Researcher: The target is the Antitoxin SocA-like Panacea domain-containing protein from Flavobacteriales.

Target sequence: METKNLKSLVKFIILYCQNKGMSISPLKLQKLLYYIQVWNIIKFDKYTLFDELPEAWVNGPVYRSVYNTFKDKFFRNDNFKYNFDEVKLSEEISQKLKELSLSEDQQKLLFAVLDSYGVMSDEKLVFLTHKESPWNEAREGLSPIERSTNTITVDSIYNYYTARLKKKNA

Starting binder: PEFAGGKSIEELMREDAREGEEEFERAIEAAKRDIRLLKDLSFNIQMHVYLLLNLPGDKESLNDPDDPEGAEEAYRRFLEALRR

This is the structural model for those sequences.
């Protein structure tokens, strides 16, 4: 059930980015999933959109189930592109959005996250995750190239971002 | 929930994302002159920026669990650049 919801979200992200003219690689897909979850945790008080926790990989957070789905594409980091015309693309986007069954507030946040982060390059997204405590805490004591399956927790994300946002607006 | 100042979570997110982009751009510009100008940033950030500037267009070997030698080579180049 939860894996099925994540698969619909993954396809929605890819289709949304393609429709907006934003390139999307497997690396970028992982970072967009991460930031979608980050802001859901913040806006909805630790409520997660999906249950899987990301692992703190060398180039930032990675969802293992999504990595396994796209292993060969992930290796080459080739951009996703569906061979759809404009009508078919719109239909597929609408169908995936319907499958997600999001509230109006959840949809508003999803689009806002994708519009803000979806324009960023892969390298910029990795940079953001590397400067933030959640990824760094999960990698404490590891060398920069050391592989890890340590997970990034909901509490780590919540504590970092709520403190950061309160400081900026106090 | 809203934070002080009456801004929505979406507005706060957009501001935070923009600040992160600006920080990235400053780090890139500094590192183009000398990677050691990033000494006040974390070691991971210094390595990330170095690899970006010196391995453009390559697939990131650090994401490939089946290419441990690529990751080691990238790290070796970074360490050498710091000693320069």
């Amino acid at each position: 059930m939860e894996t099925k919801n994540l698969k619909s979200l993954v396809k929605f992200i890819i289709l949304y980015c393609q429709n907006k003219g934003m390139s999307i690689s497997p690396l970028k897909l992982q970072k967009l999933l991460y930031y979608i979850q980050v802001w859901n945790i913040i806006k909805f008080d630790k409520y997660t959109l999906f249950d899987e926790l990301p692992e703190a990989w060398v180039n930032g957070p990675v969802y293992r189930s999504v990595y396994n789905t796209f292993k060969d594409k992930f290796f080459r980091n080739d951009n996703f592109k569906y061979n759809f015309d404009e009508v078919k693309l719109s239909e597929e986007i609408s169908q995936k959005l319907k499958e997600l069954s999001l509230s109006e507030d959840q949809q508003k946040l999803l689009f806002a996250v994708l519009d803000s982060y979806g324009v960023m390059s892969d390298e910029k997204l990795v940079f953001l995750t590397h400067k933030e405590s959640p990824w760094n805490e999960a990698r404490e004591g590891l060398s920069p190239i050391e592989r890890s399956t340590n997970t990034i927790t909901v509490d780590s994300i919540y504590n970092y971002y709520t403190a950061r946002l309160k400081k900026k607006n106090a | 929930p809203e934070f002080a100042g009456g801004k929505s979570i979406e507005e706060l997110m957009r501001e935070d994302a923009r600040e992160g982009e600006e920080e990235f751009e400053r780090a890139i510009e500094a590192a183009k002159r000398d990677i050691r100008l990033l000494k006040d940033l974390s070691f991971n950030i210094q390595m990330h920026v170095y690899l970006l500037l010196n391995l453009p267009g390559d697939k990131e070997s650090l994401n490939d669990p089946d290419d441990p030698e690529g990751a080691e080579e990238a790290y070796r180049r970074f360490l050498e650049a710091l000693r320069r």

Modeller: All structures and effects on binding here are computed predictions, not measurements.

Researcher: What does L52→K do in the binder's second helix?

Modeller: It is predicted to be neutral. Leucine rests against target E123, and lysine keeps that contact while adding a salt bridge. Binder H48 and V49 lose touch with target F127, which may offset the gain. The starting design remains the parent.

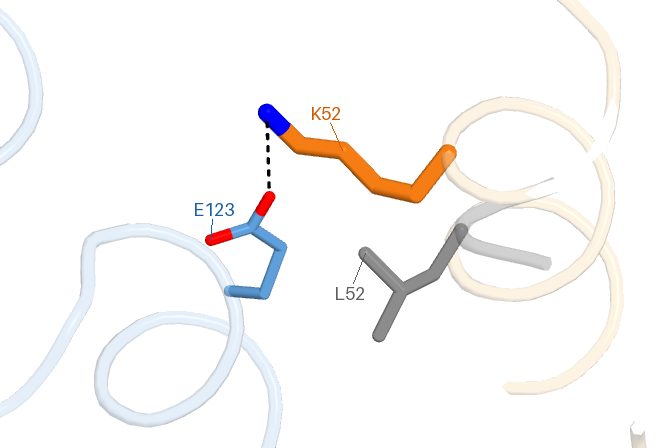
L52→K beside target E123, with the old side chain gray, the new one orange and target residues blue. Each close-up shows one of several predicted models, with close polar atoms joined by dashes; the description keeps to bonds found in a majority of the models.

Researcher: And I45→A, in the same helix?

Modeller: The modelled interface improves, and this variant becomes the parent. Alanine meets the same target residues as isoleucine: F127, H130 and K131. Nearby, binder L41 gains contact with target F127, while binder S42 hydrogen-bonds to the backbone of target H130. The smaller side chain probably lets this stretch settle closer.

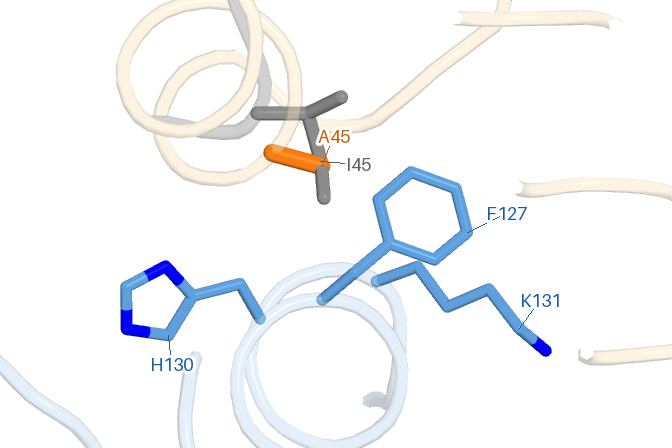
I45→A with target F127, H130 and K131.

Researcher: How does D16→Y fare in the first helix?

Modeller: It ranks about level with the parent, so D16 stays. Both side chains touch target W39. Tyrosine exchanges salt bridges to target R164 and K168 for contact with Y161 and hydrogen bonds to K131, E132 and Y160, apparently an even trade.

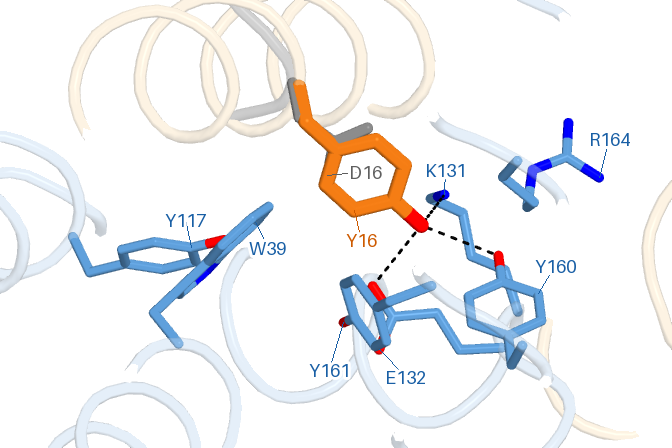
D16→Y among target W39, K131, E132, Y160, Y161 and R164.

Researcher: What about another aromatic in that helix, E10→F?

Modeller: Affinity is expected to change little, and E10 is kept. Phenylalanine lies against target K108, L109 and A112 as glutamate does, but gives up the salt bridge to K43. Its larger nonpolar surface may compensate.

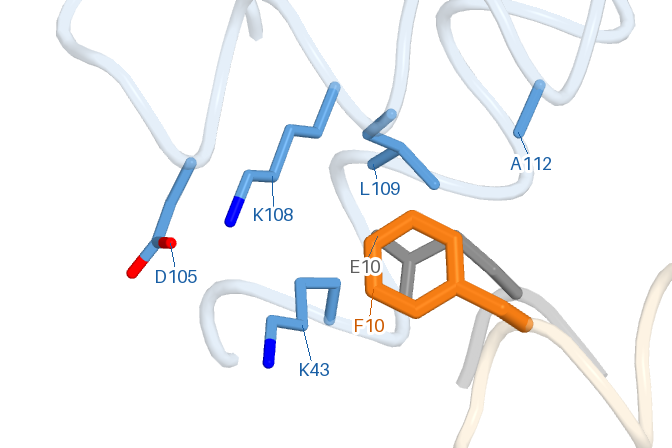
E10→F with target K43, K108, L109 and A112.

Researcher: Suppose I9→L in helix 1 comes together with N44→S in helix 2?

Modeller: The pair is predicted to be neutral and is not carried forward. Leucine adds target I42 to isoleucine's contacts with W39 and K43. Serine stays against target H130 and W135, losing asparagine's hydrogen bond to N136 while its backbone bonds to H130. This variant cannot separate the two effects.

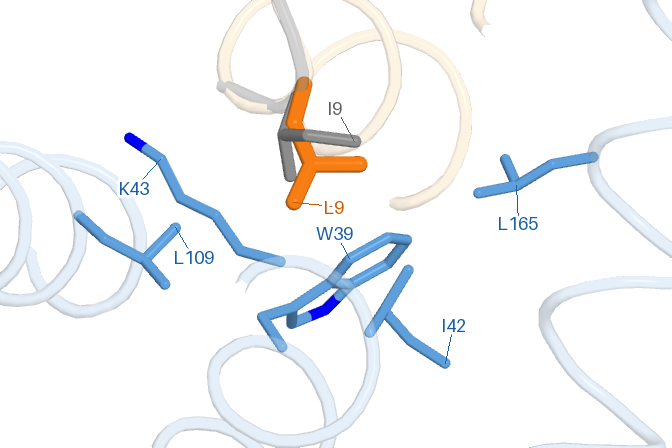
I9→L with target W39, I42 and K43.

Researcher: What happens with F3→M, in the binder's opening loop?

Modeller: The ranking hardly moves, so F3 remains. Phenylalanine lies against target T162, L165 and K166, with a backbone hydrogen bond to N169, whereas methionine only grazes L165 and N169. This patch may contribute less than its contacts suggest.

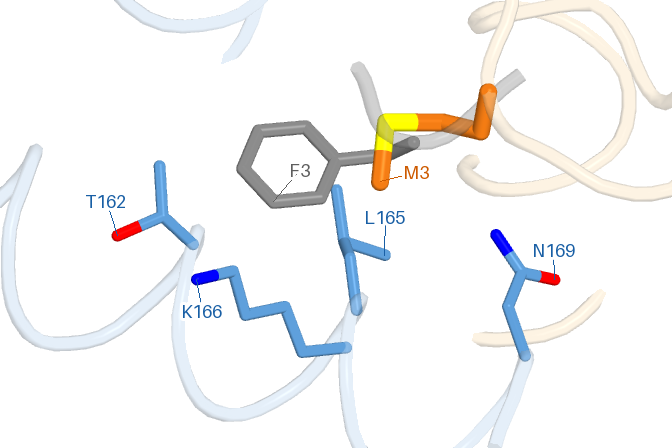
F3→M near target T162, L165, K166 and N169.

Researcher: And N63→Q, in the loop after helix 3?

Modeller: The calculation has no clear preference, and the parent stands. A backbone hydrogen bond to target R147 gives way to contact with target N59, so the longer amide seems merely to change partners.

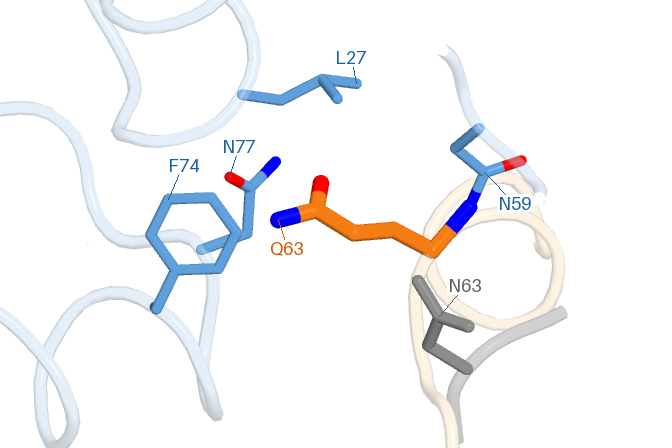
N63→Q near target L27, N59, F74 and N77, with the old binder overlaid on the new pose.

Researcher: What does Y75→R do in helix 4?

Modeller: It is predicted to be deleterious, so tyrosine stays. Y75 covers the target loop at S143, P144 and I145, while arginine reaches only I145. Binder E72 also loses its contact with that isoleucine. A flexible, charged side chain probably covers this largely nonpolar surface less well than a flat ring.

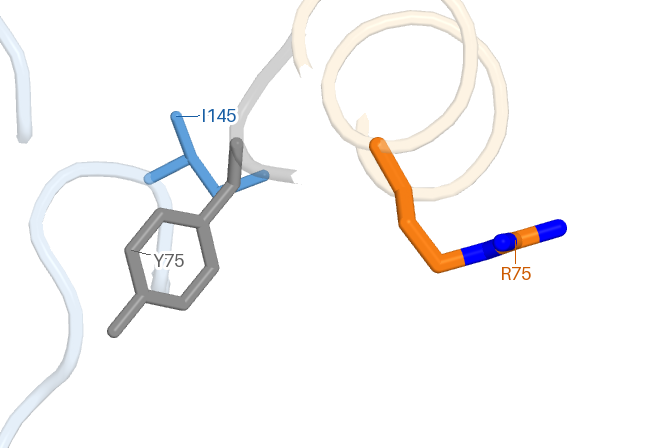
Y75→R beside target I145, with the old binder overlaid on the new pose.

Researcher: How about E72→G, a turn away?

Modeller: This variant ranks much like the parent and is set aside. Glutamate leans on target I145, which glycine scarcely reaches. That contact may be dispensable, or a new salt bridge between binder K59 and target E123 may make up for it.

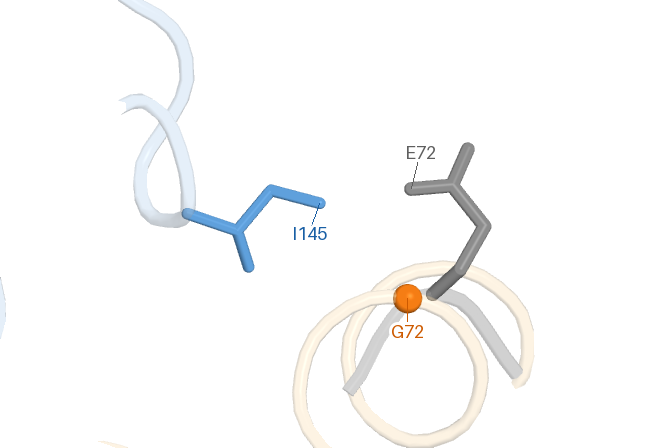
E72→G beside target I145.

Researcher: And glycine in helix 2, with N44→G?

Modeller: No real change in affinity is expected, so N44 stays. Asparagine's packing against target H130 and W135 disappears, along with its hydrogen bond to N136. Glycine instead bonds to target H130 through its backbone, suggesting that a side chain is optional here.

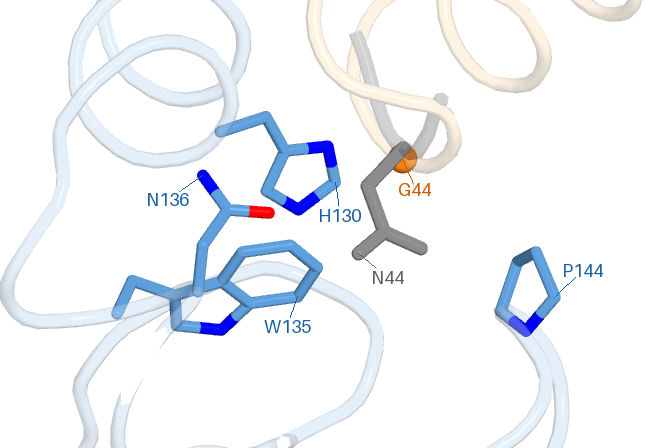
N44→G with target H130, W135, N136 and P144.

Researcher: What comes of M47→F, further along that helix?

Modeller: It is expected to enhance affinity, and joins A45 in the new parent. Methionine touches target P144, while phenylalanine spans P144 and I145. Methionine also reaches I145 in some neutral variants, so the benefit may lie in how a broad, rigid ring fits this loop.

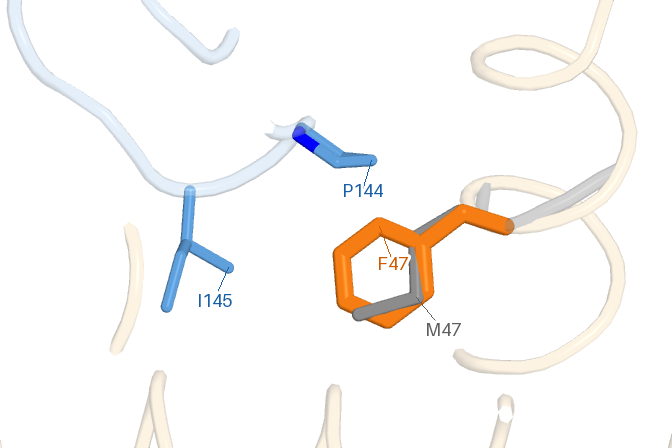
M47→F against target P144 and I145.

Researcher: What about D58→Y in helix 3 together with D67→P in the following loop?

Modeller: The pair is favored by the calculation, and both mutations enter the parent. Neither aspartate has a lasting target contact. Proline nestles against target V58 and I145, while tyrosine only brushes N59. Binder E60 and L62 gain backbone hydrogen bonds to target N77 and N59, respectively. Proline may stiffen the loop while supplying nonpolar surface, but neither mutation can be credited alone.

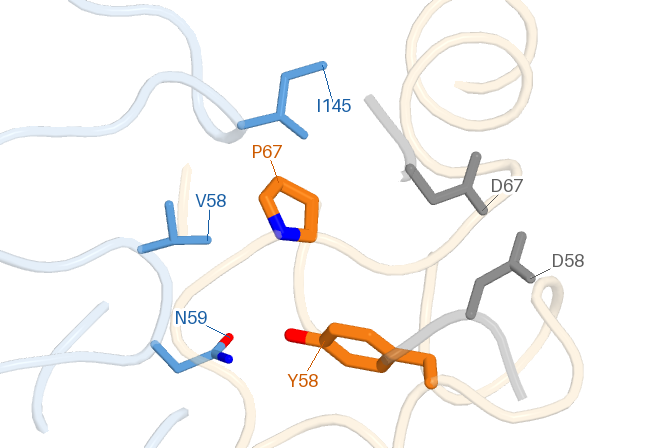
D58→Y and D67→P near target V58, N59 and I145, with the old binder overlaid on the new pose.

Researcher: Back in helix 1, how does I9→V compare?

Modeller: It is predicted to be neutral, leaving I9 in place. The smaller valine preserves the contacts with target W39 and K43, so isoleucine's extra carbon seems unnecessary.

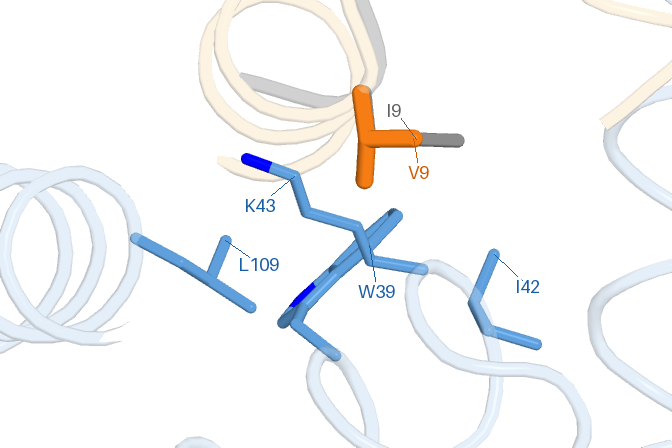
I9→V with target W39, I42 and K43.

Researcher: And N63→K, in the loop after helix 3?

Modeller: The modelled interface is about as good as before, and N63 is retained. In this parent, asparagine touches target L27 and hydrogen-bonds to its backbone and to target N77. Lysine simply rests against N77. The contacts do not explain why those losses cost so little.

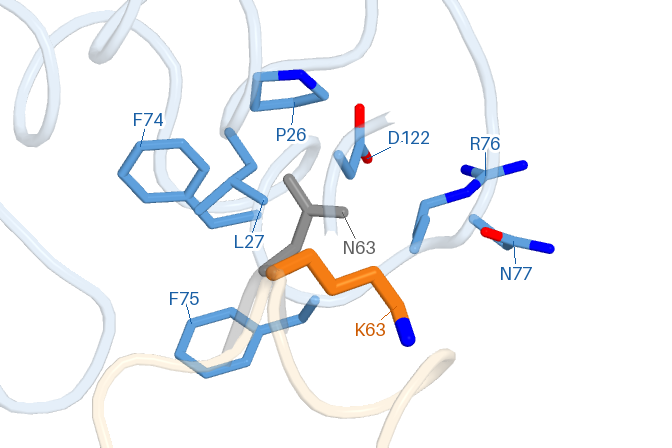
N63→K near target L27, F75, N77 and D122.

Researcher: Does P1→M matter, at the binder's tip?

Modeller: It leaves predicted affinity about the same and is not kept. Proline has no steady partner, whereas methionine reaches target T162. A contact from a presumably mobile chain end may be worth little.

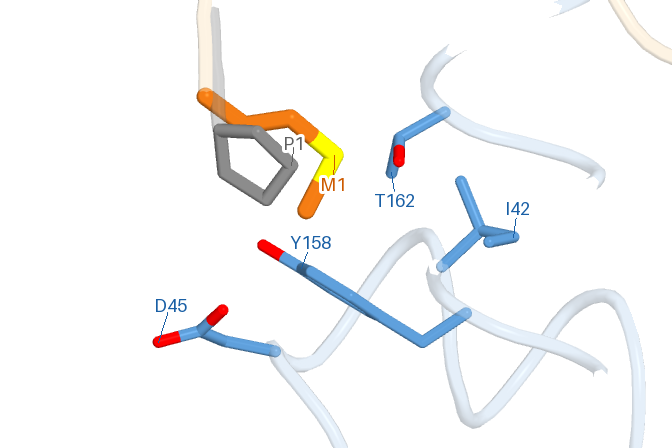
P1→M near target I42, D45, Y158 and T162.

Researcher: What does a long side chain do in helix 2, with N44→R?

Modeller: It ranks alongside the parent, which is unchanged. Arginine keeps target W135 but trades H130 and N136 for contact with P144 and a hydrogen bond to the L142 backbone. It also approaches target R139, where charge repulsion may cancel any gain.

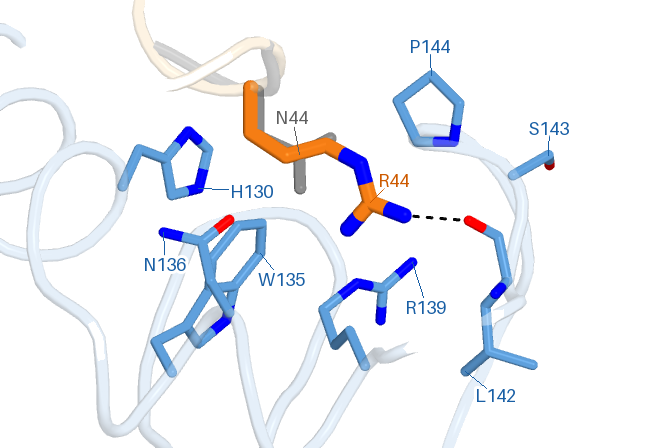
N44→R among target H130, W135, N136, R139, L142 and P144.

Researcher: And F24→M, in helix 1?

Modeller: The calculation treats it as neutral, so F24 stays. Both residues lie against target E123, K124 and F127, suggesting that a flexible nonpolar chain can stand in for the ring.

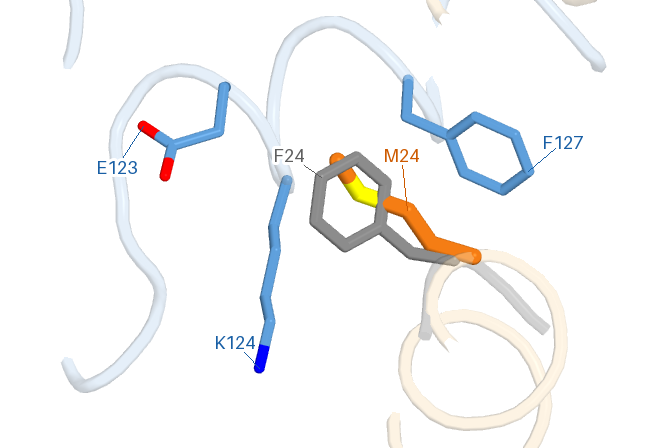
F24→M with target E123, K124 and F127.

Researcher: Which variant ranks best overall?

Modeller: The one carrying I45→A, M47→F, D58→Y and D67→P. It ranks far better than the start, and its interface is predicted with confidence.

Its sequence: PEFAGGKSIEELMREDAREGEEEFERAIEAAKRDIRLLKDLSFNAQFHVYLLLNLPGYKESLNDPDPPEGAEEAYRRFLEALRR

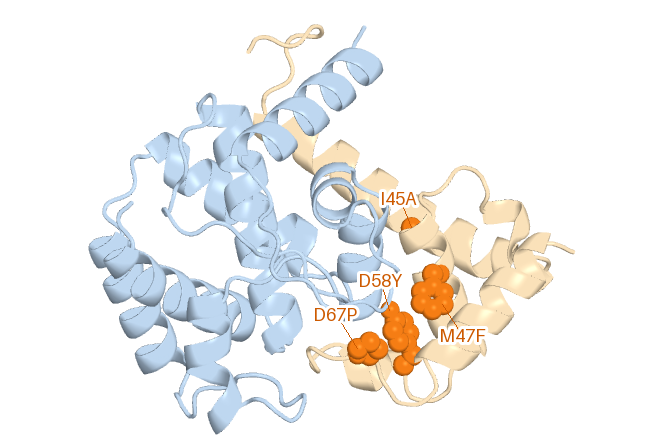
The final complex, with the target pale blue, the binder pale orange and side chains that differ from the start as orange spheres.

Researcher: What does this target want from a binder?

Modeller: The predictions favor a small side chain at binder position 45, against target F127, H130 and K131, and aromatic rings at 47 and 75, over the target loop around P144. They also favor Y58 and P67 as a pair, with the proline against target V58 and I145.

In the model, binder I9 and M13 supply nonpolar contact around target W39, while binder F24 and H48 meet target E123 and F127. Acidic residues in helix 1 pair with target K43, K124, K131, R164 and K168. Several of these binder positions are never varied, so their importance is inferred from contacts alone.

Binder positions 9, 44 and 63 tolerate each replacement tried. The predictions argue against bulky isoleucine at 45 and arginine at 75, and against assuming that an added salt bridge or hydrogen bond will help. They chiefly seem to favor a close fit between nonpolar surfaces.